Mutating a minibinder against a Halomonadaceae PBP domain-containing protein

The target is a PBP domain-containing protein from Halomonadaceae, and the sequence used may be just one domain of it.

Target sequence: MLFCIHAYAENSTSPHDLVLIANPDSRTPMSISRETARAIFAMRQRSLDDSGAAIEVFVLPDASPVHSRFAKQVLGIYPSQLRLAWDRGVYSGTGQAPNQVTNQAQMLDRIANTTNGVGYVEREWVDERVRAIPLR

The binder is a helical minibinder of 85 residues, which starts as: EEYDEEEVLKEAVKLAKKYKVNEVLKAAIKSGDEKALKTAAMAYYYKKFKDNLENIKEIREEYYELAEELKEKGSLKDYLKFLLQ

This is the structural model for those sequences.
């Protein structure tokens, strides 16, 4: 009985859960793996598919609690590991830093206006201007 | 090198609280001292995460691996110059 209730809770969603988002016109797959999401946000994967279109990654500030929760809960890494990966890539010339936004409202605005934009917000922020990307 | 990592972390936090991080980076670059260079870089990342000490502790091994790689390539000082920009 108790485990069945917990299973139902696992199917429930919280307005504070972090959700990957993309522009609704993007070629982002309907879902991506955690490993793919990690590679995208670490700026190791530059395209979504073999079409060659570059991904435009958007992130909140390093110290943002929402960013920290996204990194830990969705990507399974610390936000400092992301920063180190970006700095390492920029320094070596093998990668770029992502685009930074200041808050979740700006994240939505930038994703809505960037065809290959990928980012994240808490679930309660998702609206019709963006498309949610579930992890598989 | 466990005690060196913890000592570097403690010093990095102290420097980040006492001085402007850019000045810590500049002083370390001028000195060329390996421990000073590593400490300054840690102070830089500590400041970026606003006292989130847990993040620093969790990446210290990865950071020291990078620092050793950069040292072997003679690039540790140049990496700190990159952080300054």

The site is a helical stretch of the target, from Pro79 to Tyr91, plus the loop residues Asp62 and Tyr78. All structures and outcomes here are computed rather than measured, with each mutation's effect inferred from how a model rates the interface. Each mutant is made from the best design so far, the incumbent, and compared with it. Mutated positions are always the binder's.

The first mutant changes Lys48 to Arg. The lysine, in helix 3, forms a salt bridge with target Asp62 and lies against the like-charged target Arg83. The swap is predicted to improve binding, and Arg48 is carried forward. Arginine has the same partners, so the contacts don't explain the gain.

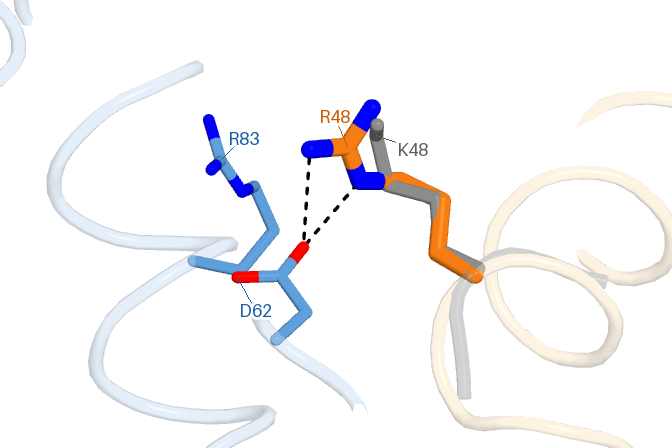
Lys48 to Arg beside target Asp62 and Arg83, with the old side chain gray, the new one orange and target residues blue. Each close-up shows one of several predicted models, with close polar atoms joined by dashes; only those that persist from model to model count as bonds in the text.

Next, Asn55 to His comes with Tyr79 to His. The asparagine makes a backbone hydrogen bond with target Ser80, and the tyrosine rests on target Tyr91. This mutant underperforms badly in silico. It cannot be placed reliably on the target, so there are no new contacts to read, and either histidine could be responsible.

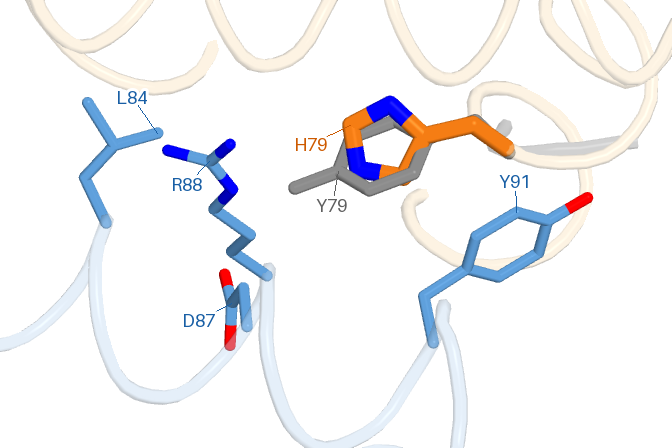
Tyr79 to His, with target Leu84, Asp87, Arg88 and Tyr91.

Another mutant combines Asn52 to Glu with Ile59 to Val. Asn52, in helix 4, has no consistent partner, while Ile59, in helix 5, touches target Ser80 and Gln81. The pair outperforms the incumbent in silico, and both are kept. Glu52 hydrogen bonds to target Ser80, including its backbone, and Val59 lies against target Tyr78. Binder Ile56 also reaches that tyrosine and binder Tyr63 bonds to the serine's backbone, though binder Tyr45 and Glu58 give up some packing. The added hydrogen bonds plausibly help, but this mutant cannot divide the credit.

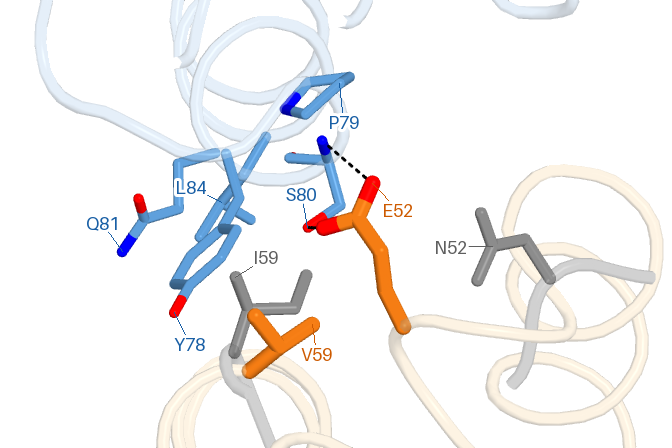
Asn52 to Glu and Ile59 to Val, with target Tyr78, Pro79, Ser80, Gln81 and Leu84.

Glu52 to Asp is then paired with Glu62 to Ala. These glutamates hydrogen bond to target Ser80 and Gln81, respectively. Predicted binding is sharply impaired. Asp52 still bonds to Ser80 and finds a salt bridge with target Lys72, but misses the serine's backbone, while Ala62 loses the Gln81 bond. Either shortened side chain may be too costly for the new salt bridge to offset.

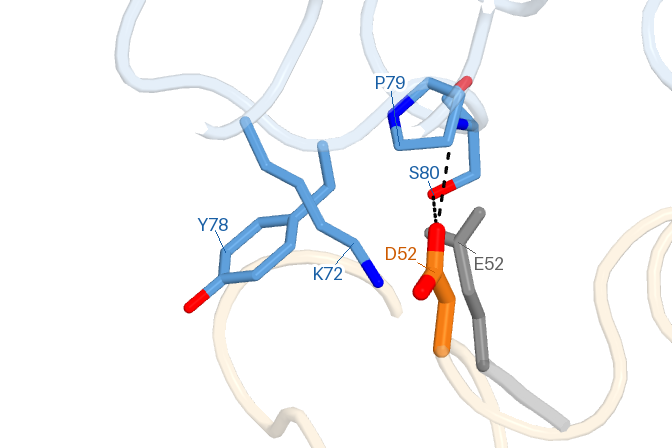
Glu52 to Asp, with target Lys72, Tyr78, Pro79 and Ser80.

Arg48 to Met and Phe82 to Tyr are tried together. The arginine pairs with target Asp62, and the phenylalanine, in helix 6, covers target Asp87, Val90 and Tyr91. In silico, the result underperforms by a wide margin. Met48 touches Asp62 without a salt bridge, Tyr82 only grazes Asp87, and binder Tyr79 takes over from Tyr45 in bonding to Asp87. The extra hydroxyl may fit poorly on this partly nonpolar patch, though its effect isn't isolated.

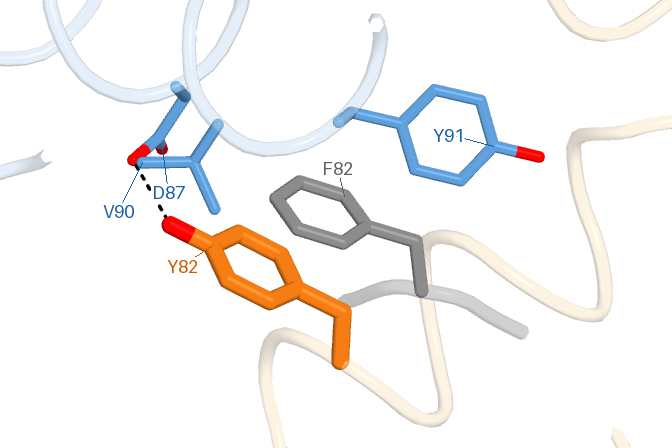
Phe82 to Tyr, with target Asp87, Val90 and Tyr91.

Val59 to Gln and Tyr79 to Phe alter the residues lying on target Tyr78 and Tyr91, respectively. Together they are predicted to impair binding severely. Both replacements keep those partners, and Phe79 adds target Asp87. Despite some other new packing, binder Ile56 leaves target Tyr78 and binder Tyr63 leaves target Ser80, so the damage may be indirect.

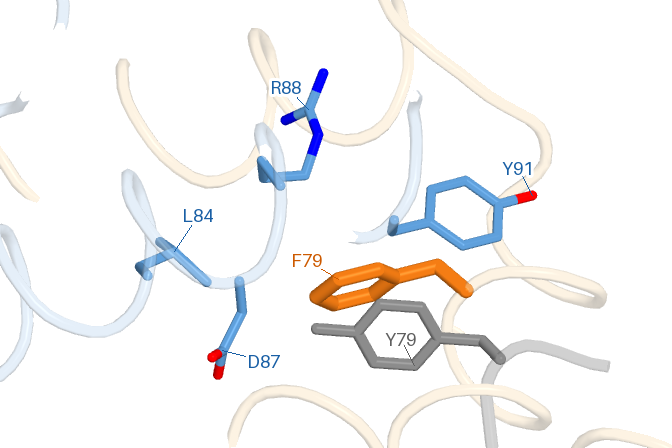
Tyr79 to Phe, with target Leu84, Asp87, Arg88 and Tyr91.

Arg48 to Tyr, on its own, replaces the side chain that meets target Asp62 and Arg83. The mutant heavily underperforms the incumbent in silico. No dependable bound arrangement emerges; perhaps a rigid ring cannot fit where a flexible chain does.

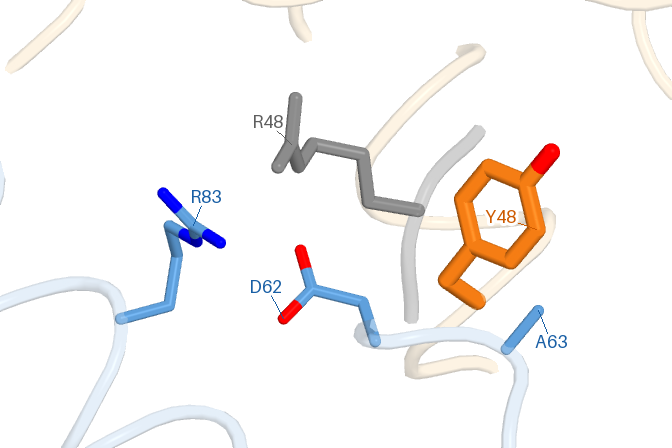
Arg48 to Tyr, with target Asp62, Ala63 and Arg83.

Phe49 to Met changes a loop residue nestled against target Asp62, Pro79, Ser80 and Arg83. A large impairment of binding is predicted. Methionine holds on to Ser80 and Arg83 but loses Asp62 and Pro79, suggesting that hydrophobicity is not enough and the phenyl ring's shape matters.

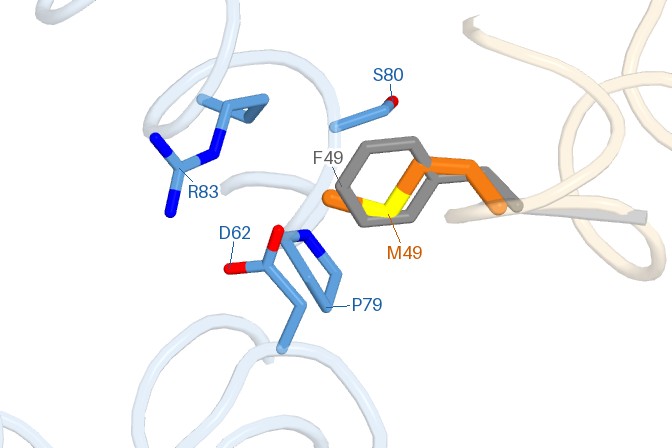
Phe49 to Met, with target Asp62, Pro79, Ser80 and Arg83.

The same ring is varied by Phe49 to Tyr, alongside Ser75 to Asn, where the serine just brushes target Tyr91. This combination greatly underperforms in silico. Asn75 remains peripheral, Tyr49 loses target Asp62, and packing on target Arg83 and Asp87 thins elsewhere. A hydroxyl crowding a snug site would explain it, although Asn75 cannot be excluded.

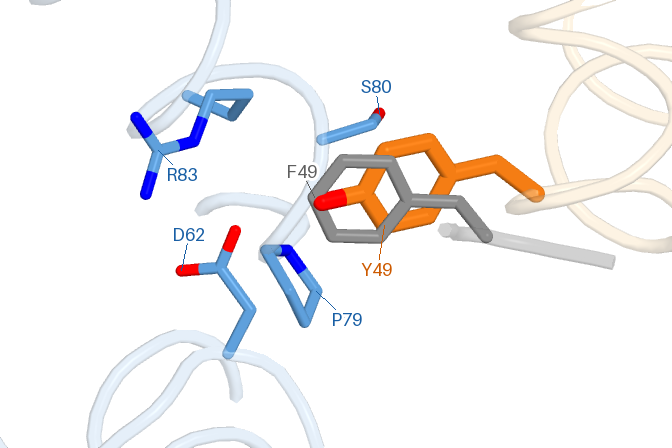
Phe49 to Tyr, with target Asp62, Pro79, Ser80 and Arg83.

Glu69 to Gln concerns a helix 5 residue that forms a salt bridge with target Arg88. The change is predicted to impair binding. Glutamine is about the same size but neutral, and it hardly reaches the arginine, so the charge is probably what counts.

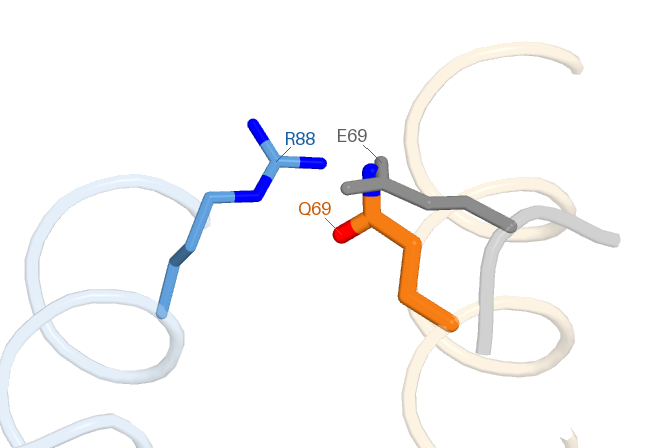
Glu69 to Gln, with target Arg88.

Ser75 to Glu changes the helix 6 serine at the fringe of target Tyr91. It outperforms the incumbent in silico and takes its place. Glu75 lies against the tyrosine and hydrogen bonds to it, and binder Glu62 gains packing on target Gln81. The longer side chain likely brings an acceptor within reach of the tyrosine's hydroxyl.

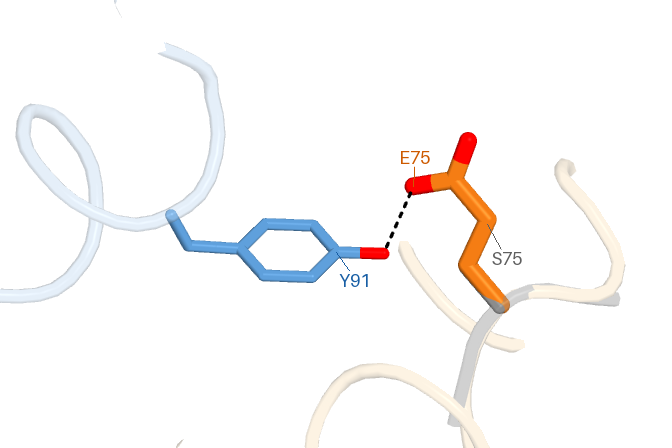
Ser75 to Glu, with target Tyr91.

Arg48 to Gln revisits the partner of target Asp62 and neighbor of target Arg83. Predicted binding is essentially unchanged, so Arg48 stays. Glutamine makes only glancing contact with Asp62, while binder Val59 picks up target Gln81. The salt bridge thus looks dispensable, possibly because removing the charge also relieves repulsion from Arg83.

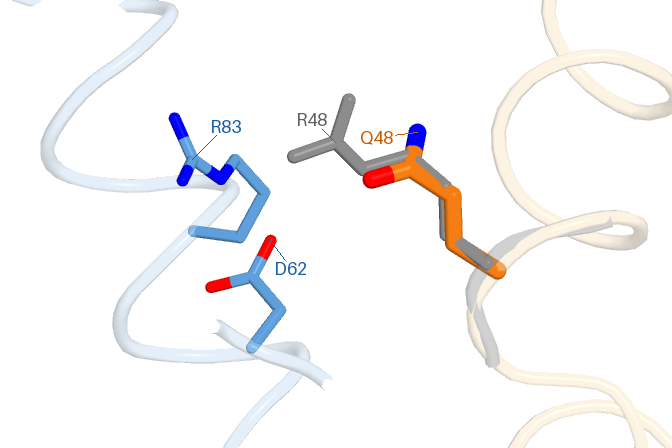
Arg48 to Gln, with target Asp62 and Arg83.

Phe49 to His is combined with Glu75 to Ile. The phenylalanine spans target Asp62, Pro79, Ser80 and Arg83, and the glutamate bonds to target Tyr91. The mutant underperforms steeply in silico. His49, like methionine before it, loses Asp62 and Pro79, and Ile75 touches Tyr91 without a hydrogen bond. Both losses may contribute.

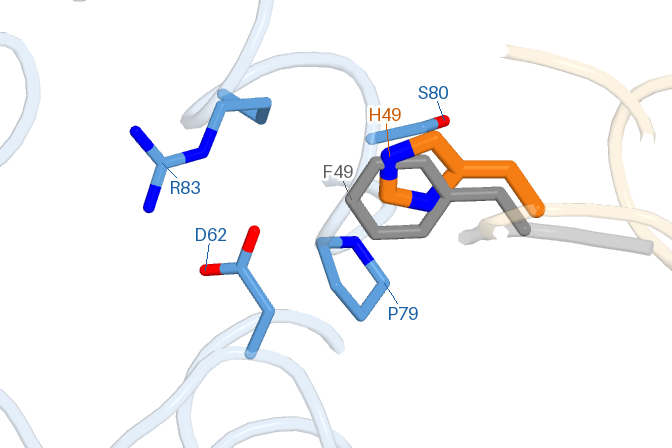
Phe49 to His, with target Asp62, Pro79, Ser80 and Arg83.

Leu83 to Tyr changes a helix 6 residue that only skims target Asp87. This is predicted to impair binding greatly. The tyrosine makes no better contact, and binder Tyr45 loses both its hydrogen bond and its packing with Asp87. The larger ring may disturb how the binder's own helices sit together.

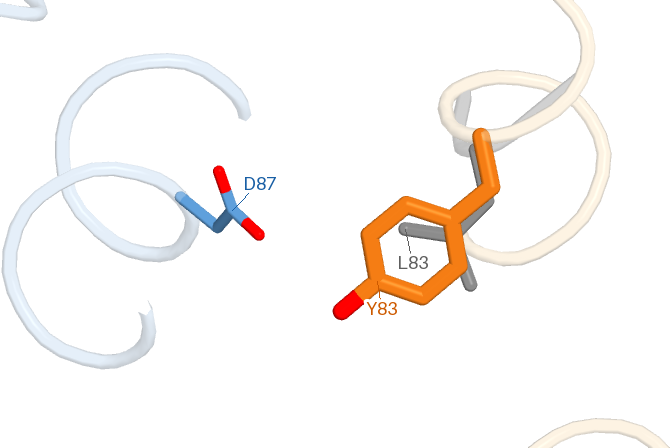
Leu83 to Tyr, with target Asp87.

Glu52 to Ala trims the side chain that rests on target Tyr78 and hydrogen bonds to target Ser80. In silico it underperforms dramatically. Alanine makes neither of the bonds to the serine and scarcely meets it. As a lone mutation, this supports the idea that Glu52 is an anchor.

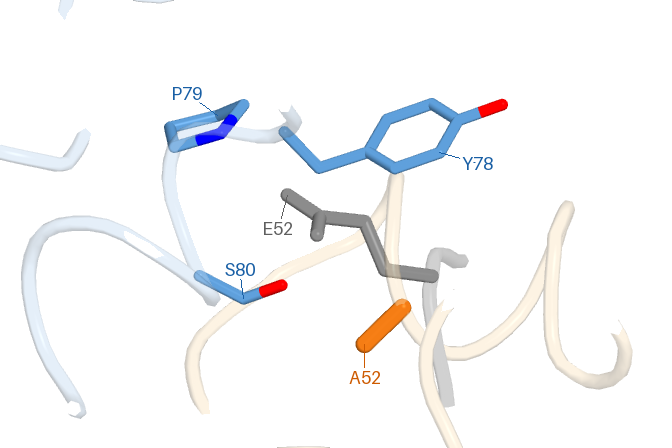
Glu52 to Ala, with target Tyr78, Pro79 and Ser80.

Glu58 to Phe replaces a helix 5 residue that in the incumbent hydrogen bonds to target Gln81. The mutant performs about equally in silico, and Glu58 is retained. Phe58 settles on target Tyr78 instead, with small gains and losses nearby, so aromatic packing may roughly repay the lost bond.

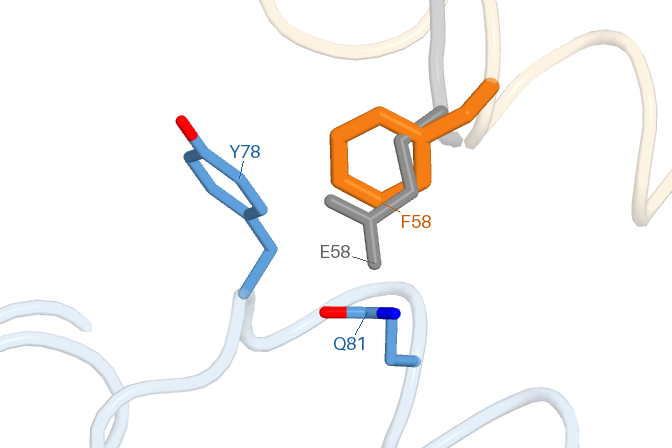
Glu58 to Phe, with target Tyr78 and Gln81.

The best design overall carries Lys48 to Arg, Asn52 to Glu, Ile59 to Val and Ser75 to Glu. It far outperforms the start in silico, and its interface is predicted with confidence.

Final sequence: EEYDEEEVLKEAVKLAKKYKVNEVLKAAIKSGDEKALKTAAMAYYYKRFKDELENIKEVREEYYELAEELKEKGELKDYLKFLLQ

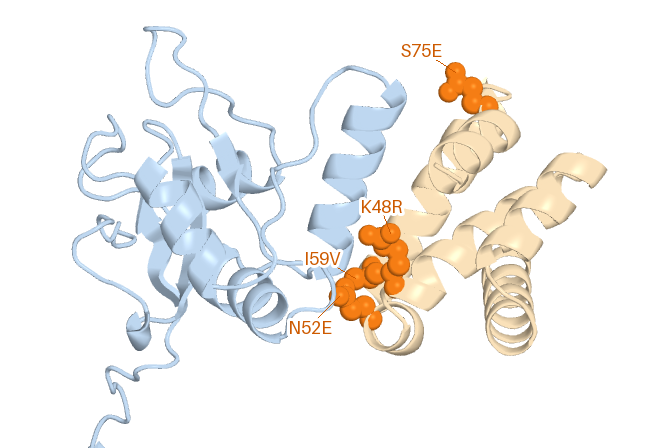
The final complex, with the target pale blue, the binder pale orange and the side chains that differ from the start as orange spheres.

For this target, the predictions favor phenylalanine at binder position 49, filling the space by target Asp62, Pro79, Ser80 and Arg83. They also favor glutamates at 52, 69 and 75, to bond with target Ser80, pair with target Arg88 and reach target Tyr91. Binder Tyr45 on target Asp87, Tyr63 on target Ser80, Glu62 on target Gln81 and Phe82 on target Val90 and Tyr91 complete the core of the modelled interface, though none is tested alone. There is more freedom at 48, where arginine and glutamine do equally well, and at 58, which takes glutamate or phenylalanine. The predictions argue against replacing Phe49, shortening Glu52, neutralizing Glu69, or putting a bulky tyrosine at 48 or 83.